# Fitting a minibinder to gamma-glutamylcyclotransferase

A glutamate stands beside a row of greasy side chains on one helix of this gamma-glutamylcyclotransferase, from a Gammaproteobacteria bacterium. An 82-residue minibinder was modelled against that surface. All structures and effects on binding described here came from computation, not laboratory tests.

Target: MSKLLYFAYGSNMSMPRLTSRVPSARAITSAKLVGHNFTFHKISITGSGKCHIACTNNPDDIVWGIVFEILAIEKILLDEKEDLGRGYNVKQVSVSGKNGEIISAFTYYGLVLESSLKPFIWYKEHVLRGAEEHDLPPDYIKVIQAFKSIPDPDKKIHEHELSIYRQQIKRLA

Starting binder: QSEEEELKKYIEAMLIVQVLEFIDKVKRKNNLSEEEREEMEERLEKILDRYMPKFKELDYDNEEAIRELLRQFLEEMKEVVQ

Co-folded model of the target and the binder:
């Protein structure tokens, strides 16, 4: 079956989270997207901020992420989760892989932005866990960590969202 | 042959997972009555019952047909929960 390459830079970098949505997903390489800036300014229905990349055309602006391979028939599952056409839209980008190779992949970018938004703590945790899981540069992880986050007023959603990591921690302890 | 059968089983399992995820979305919606939630869940299950035979009859060499039927399935699911 046909495959597509997907550049993930947000919460979908977490393999436990991504494979629950797109079971075929397989990590190919960490990668950087030059000329783009990372923020949490995309609006959500809860009023929290979600990940976004803005094209700046400044070569010093770099977004790190992961190139995943997925079955082409499953792209529509991602489109549904990203609320394609309303929450996010899709574009093709060129990213530089671990070995300097240039990879063409699709990625999502936010349609409605608000610069005052803050992500929920659990949402930012998905981004951080994914970044750490794939060994993204420590200085880049520090940039993500420095964004302020806010508690989700719905404590049950918070616990539910992070429950996918709790069993791994319990086993290691 | 055998690869086609495995793809069929994978797609059918994926449809079930999608229904379960939409049911979970319904269970987490705010401001639904018990009756409204049960009605939405029943509608989601009926969609699966209608689409499963359509997927079983597909030509699995035709990726475009698979994508189009999946798109239709997801659109119906979305209409239930909107």
């Amino acid at each position: 079956m046909s495959k597509l390459l997907y550049f993930a830079y947000g919460s979908n970098m977490s393999m436990p989270r991504l494979t629950s949505r797109v079971p075929s997903a397989r990590a190919i390489t960490s990668a950087k997207l030059v000329g783009h800036n990372f923020t949490f300014h995309k609006i959500s229905i809860t009023g929290s901020g979600k990940c976004h990349i803005a094209c700046t055309n400044n070569p010093d602006d770099i977004v790190w992420g992961i190139v995943f391979e997925i079955l082409a028939i499953e792209k529509i599952l991602l489109d549904e989760k990203e609320d394609l056409g309303r929450g996010y839209n899709v574009k093709q980008v060129s990213v530089s892989g671990k070995n300097g190779e240039i990879i063409s992949a699709f990625t999502y970018y936010g349609l409605v932005l608000e610069s005052s938004l803050k992500p929920f703590i659990w949402y930012k945790e998905h981004v951080l866990r994914g970044a750490e899981e794939h060994d993204l540069p420590p200085d880049y992880i520090k940039v993500i960590q420095a964004f302020k986050s806010i508690p989700d007023p719905d404590k049950k959603i918070h616990e539910h969202e992070l429950s996918i990591y709790r069993q791994q921690i319990k086993r290691l302890a | 042959q055998s690869e086609e059968e495995e793809l069929k089983k994978y797609i059918e399992a994926m449809l079930i997972v999608q229904v379960l995820e939409f049911i979970d979305k319904v269970k987490r919606k705010n401001n639904l009555s018990e009756e409204e939630r049960e009605e939405m869940e029943e509608r989601l299950e009926k969609i699966l019952d209608r689409y499963m035979p359509k997927f079983k009859e597909l030509d699995y060499d035709n990726e475009e047909a698979i994508r189009e039927l999946l798109r239709q399935f997801l659109e119906e699911m979305k209409e239930v929960v909107q």

The binder's first and third helices met the target's Ile73, Ile76 and Leu77, with salt bridges to Glu80 and Lys81. Each mutant was built on the best design so far, the baseline, and compared with it.

## 1. I11E and Q18E

The I11E and Q18E swaps decreased predicted affinity, and the baseline stayed. In helix 1, Ile11 had grazed the target's Ile73, and Gln18 had rested on its Leu77. The mutant could not be placed reliably. Charges beside these greasy residues may have been costly, though either swap could have been responsible.

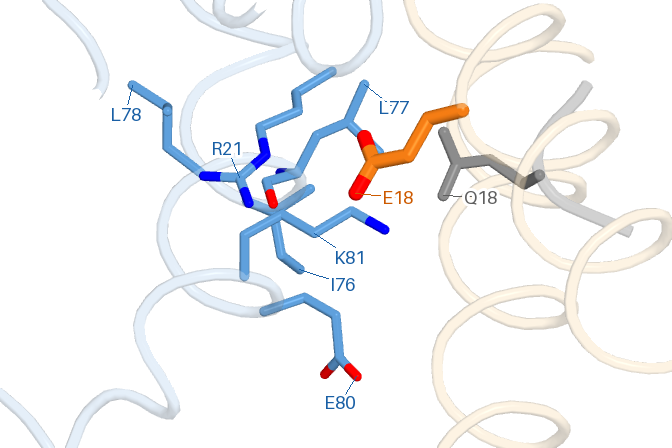
Q18E, laid onto the earlier pose, near target Leu77, Glu80 and Lys81, with the old side chain gray, the new orange and the target's residues blue. Throughout, dashed lines are the polar contacts of just the one model drawn; the text counts only contacts that most of the models share.

## 2. K27Y and K78R

The binder bearing K27Y and K78R outperformed the baseline in prediction and replaced it. Lys27 in helix 1 had lacked a steady partner, whereas tyrosine brushed the target's Lys156. In helix 3, Arg78 kept the salt bridge to target Glu80, which the binder's Lys25 now also reached. The added charge pairing may have helped, but neither swap was tried alone.

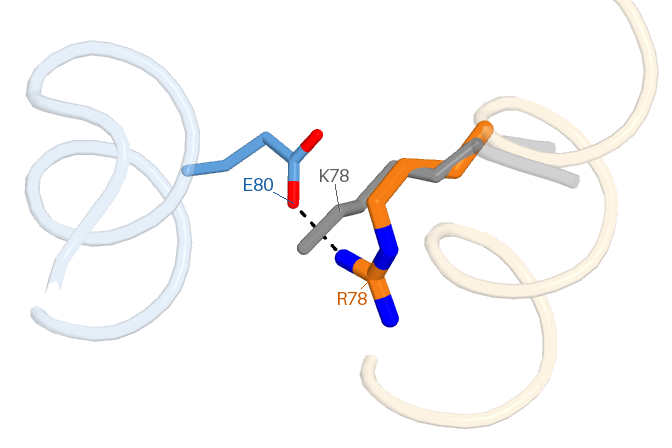
K78R beside target Glu80.

## 3. V17S

Carrying V17S, the binder was predicted to bind far better and became the baseline. Val17 had only skimmed the target's Ser20, and serine lightly touched Ser20 and Pro23. Elsewhere, binder Glu21 settled against target Arg21, and binder Ile66 against target Met1. A smaller, polar side chain perhaps let helix 1 seat better, although its own faint contacts hardly explained so large a gain.

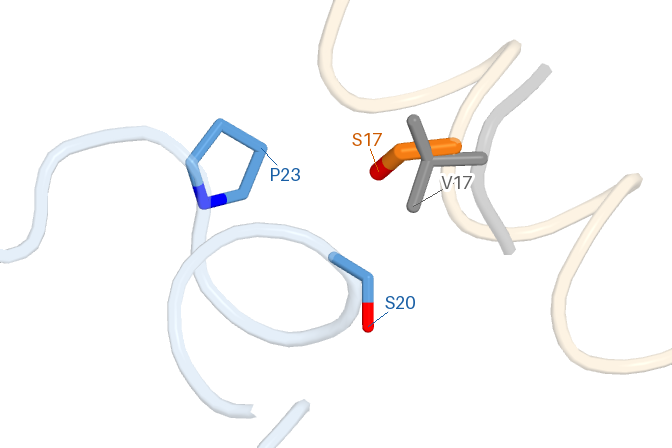
V17S beside target Ser20 and Pro23.

## 4. M14G and R67K

Adding M14G and R67K was expected to make binding tighter, and both were kept. Met14 had leaned on target Pro23 and Leu77, which glycine scarcely reached, while Lys67 lay more firmly on target Ile73 and Ile76 than arginine had.

The binder's Ile11 now met Ile73. Its Ser17 and Gln18 gained hydrogen bonds to the backbone of target Ser20 and Leu77, respectively, although bonds to Arg21's backbone and to Ser20 from other contacts were lost, as was binder Tyr10's packing on target Leu71. Removing bulk may have let helix 1 resettle.

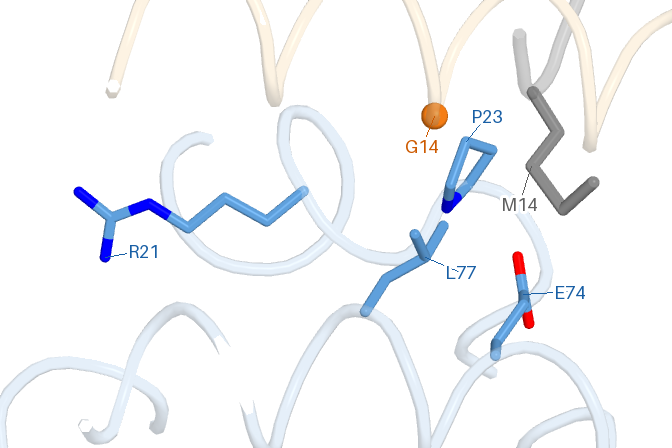
M14G among target Arg21, Pro23, Glu74 and Leu77.

## 5. K67R and R71F

Assessed with K67R and R71F, the binder performed like the baseline in prediction, so neither swap was kept. Arg67 covered target Ile73 and Ile76 as lysine had, and Phe71 took over arginine's contact with Ile76. Binder Leu74 gained packing on target Leu77, while Gln18 lost its backbone hydrogen bond there. An arginine's carbon stem and an aromatic ring seemed to serve similarly against Ile76.

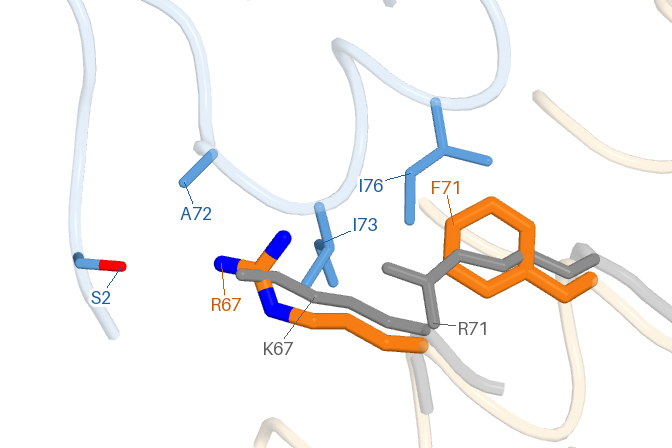
K67R and R71F near target Ile73 and Ile76.

## 6. S17Q and E63K

The mutant with S17Q and E63K came out far behind in predicted binding and was dropped. Ser17 had hydrogen-bonded to the backbone of target Ser20. Glu63 in helix 3 had bonded to target Ser2 and its backbone while touching Met1 and Ile73. Neither replacement held a steady contact, and the binder adopted another pose. Lengthening one side chain and reversing the other's charge probably removed polar anchors.

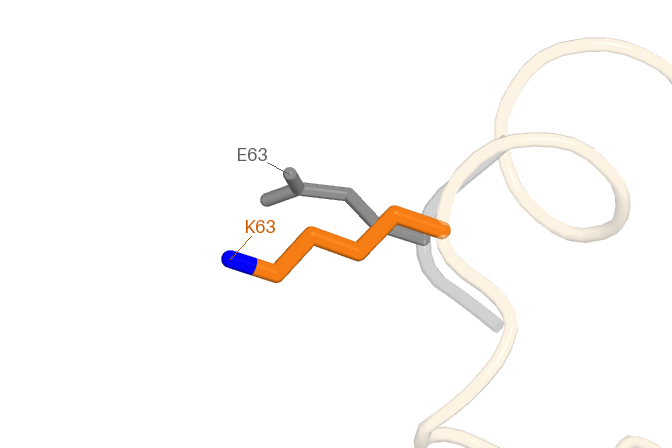
E63K, with the old binder laid onto the new pose and no target residue close enough to draw.

## 7. R71N

The R71N swap left predicted affinity about the same, and the baseline stood. The shorter asparagine only grazed target Ile76, where arginine had packed, while the binder's Ser17 and Gln18 picked up contacts with target Lys81. Close packing at position 71 therefore seemed dispensable.

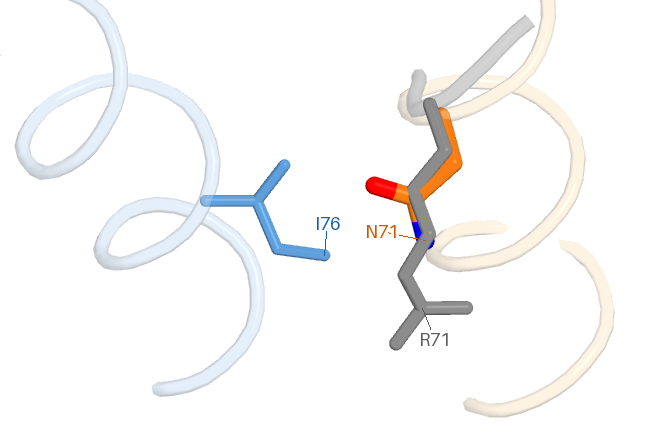
R71N beside target Ile76.

## 8. E21Q and L70P

The binder bearing E21Q and L70P badly underperformed the baseline in prediction and was discarded, with no dependable pose. Glu21 had formed salt bridges with target Arg21 and Lys81, and Leu70 had spanned Ile73, Ile76 and Leu77. Glutamine removed the charge, but proline was the likelier culprit, since it sacrifices that greasy cover and tends to break helices.

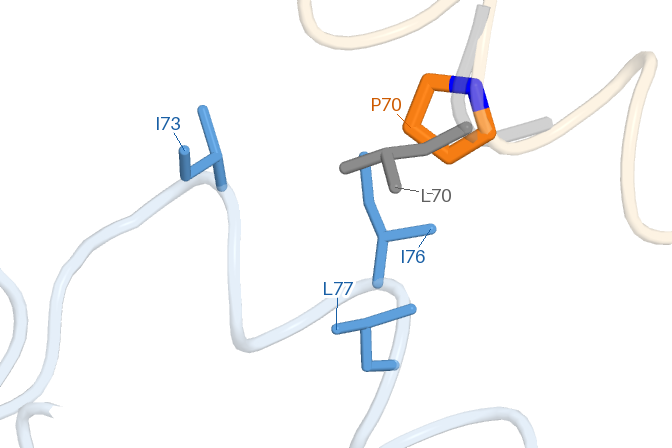
L70P, laid onto the earlier pose, near target Ile73, Ile76 and Leu77.

## 9. Y10I and I66V

Carrying Y10I and I66V, the binder was predicted to bind like the baseline, which was retained. Tyr10 had lain on target Pro23 and Ser24, whereas isoleucine met Ser24 and Leu71. Val66 preserved isoleucine's contact with target Ile73. Both positions apparently tolerated smaller hydrophobic side chains.

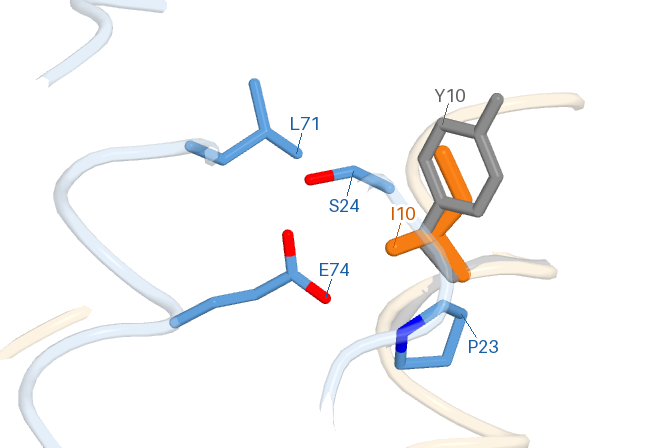
Y10I near target Pro23, Ser24, Leu71 and Glu74.

## 10. L74H

Adding L74H was expected to make binding far weaker, so leucine stayed. In helix 3, Leu74 had nestled against target Ile76 and Glu80, but with histidine the binder found no convincing placement. A rigid, polar ring probably fitted poorly in a space suited to an aliphatic side chain.

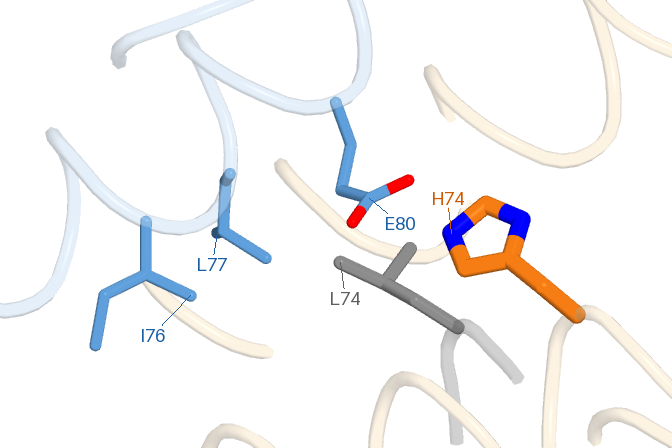
L74H near target Ile76, Leu77 and Glu80.

## 11. K67P and R78E

Assessed with K67P and R78E, the binder fell far below the baseline in predicted binding and was set aside. Lys67 had covered target Ile73 and Ile76, and Arg78 had paired with Glu80. The mutant's pose was uncertain. Proline could have distorted helix 3, and glutamate could have repelled Glu80.

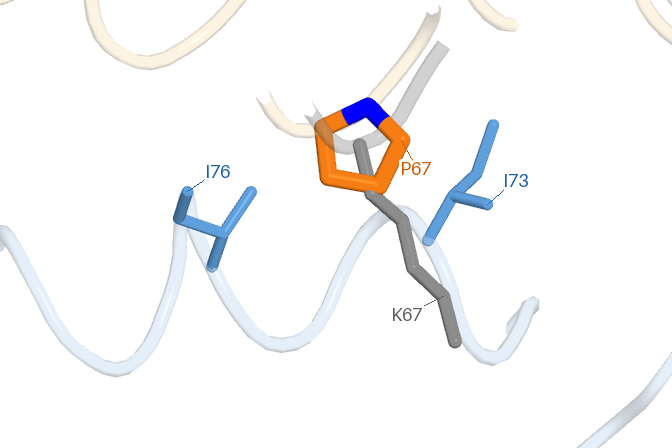
K67P near target Ile73 and Ile76.

## 12. L7M and L74Y

The mutant with L7M and L74Y came out far behind in predicted binding, leaving the baseline in place. Leu7 had touched target Met1, and Leu74 had contacted Ile76 and Glu80. No trustworthy pose emerged. Methionine is a mild substitute for leucine, so the earlier histidine result pointed suspicion at another ring in position 74.

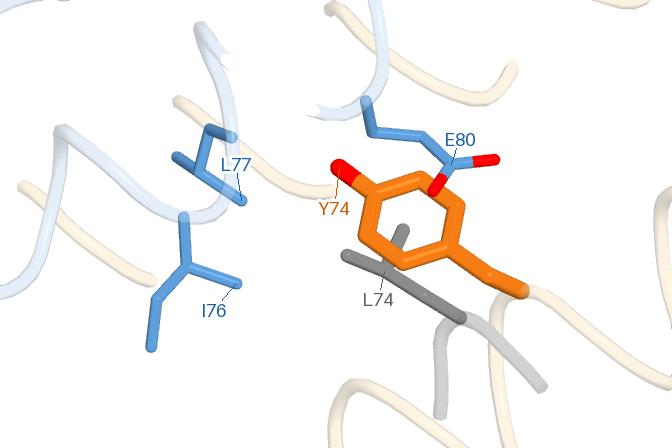
L74Y near target Ile76, Leu77 and Glu80.

## 13. E21H and R71Y

The E21H and R71Y swaps increased predicted affinity and formed the new baseline. His21 gave up glutamate's salt bridges to target Arg21 and Lys81 but still packed on Lys81. Tyr71 lay on target Ile76 as arginine had, and binder Arg28 newly reached target Ile45. These contacts did not clearly explain the gain, but they suggested that position 21 needed no negative charge.

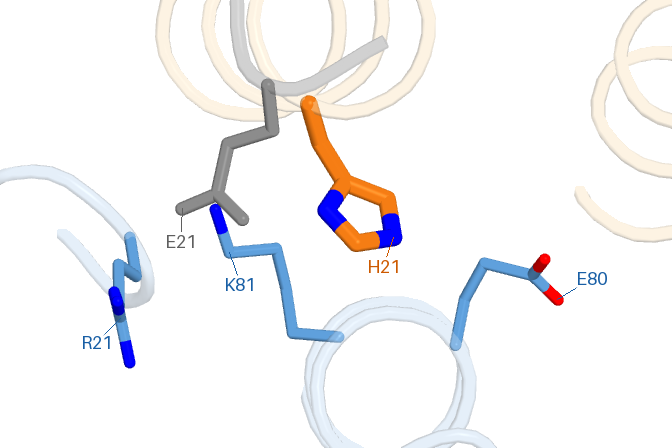
E21H near target Arg21, Glu80 and Lys81.

## 14. A13R and D61S

The binder bearing A13R and D61S performed like the baseline in prediction and was not kept. Arg13 packed on target Pro23, which alanine had merely brushed, and binder Lys25 gained a salt bridge to target Glu80. Loop position 61 had no steady target contact with either residue. The extra contacts brought no evident benefit.

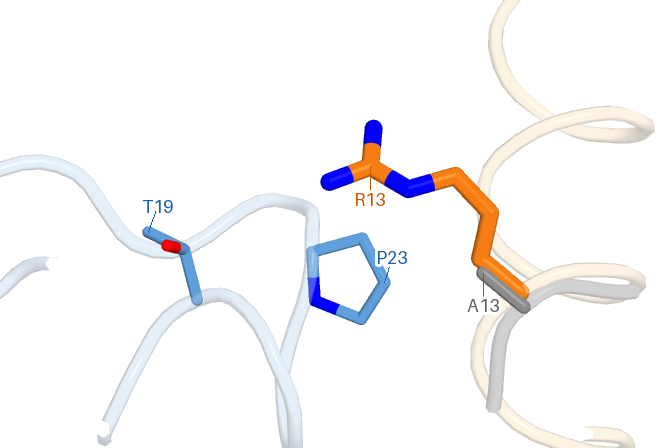
A13R near target Thr19 and Pro23.

## 15. Q18I

Carrying Q18I, the binder was predicted to bind like the baseline, and glutamine stayed. Isoleucine lost the hydrogen bond to the backbone of target Leu77, kept the packing on Leu77 and Glu80, and added Lys81. Greasy contact may have compensated for the missing bond.

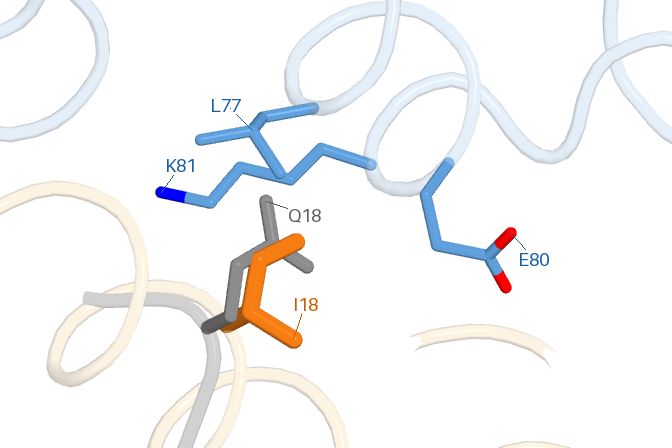
Q18I near target Leu77, Glu80 and Lys81.

## What this target wants from a binder

The best design came from mutant 13 and carried M14G, V17S, E21H, K27Y, R67K, R71Y and K78R. It had a confidently modelled interface and was predicted to bind far better than the starting binder.

Final binder: QSEEEELKKYIEAGLISQVLHFIDKVYRKNNLSEEEREEMEERLEKILDRYMPKFKELDYDNEEAIKELLYQFLEEMREVVQ

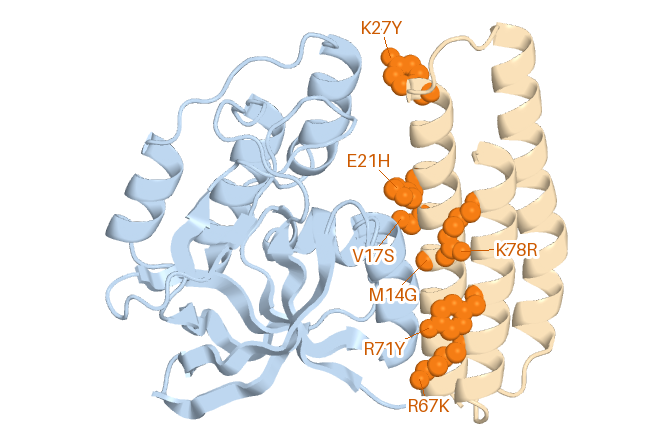
The final complex, with the target pale blue, the binder pale orange and side chains that differ from the start as orange spheres.

The predictions favored an unbroken helix 3 along the target's Ile73, Ile76 and Leu77, with leucine at binder positions 70 and 74, a hydrophobic residue at 66 and a long carbon stem at 67. Flanking these, binder Glu63 hydrogen-bonded to target Ser2, and Arg78 paired with target Glu80.

In helix 1, they favored small residues, most clearly serine at 17 and more tentatively glycine at 14. Uncharged side chains suited positions 11 and 18, and binder Tyr27 and Arg28 extended the interface to target Asp154 and Ile45, respectively. Binder positions 10, 13, 21 and 71 appeared tolerant.

The clearest thing to avoid was a ring at binder position 74. On evidence from paired swaps only, the predictions also discouraged proline in helix 3, charge reversal at 63 or 78, a longer side chain at 17, and acids at 11 and 18.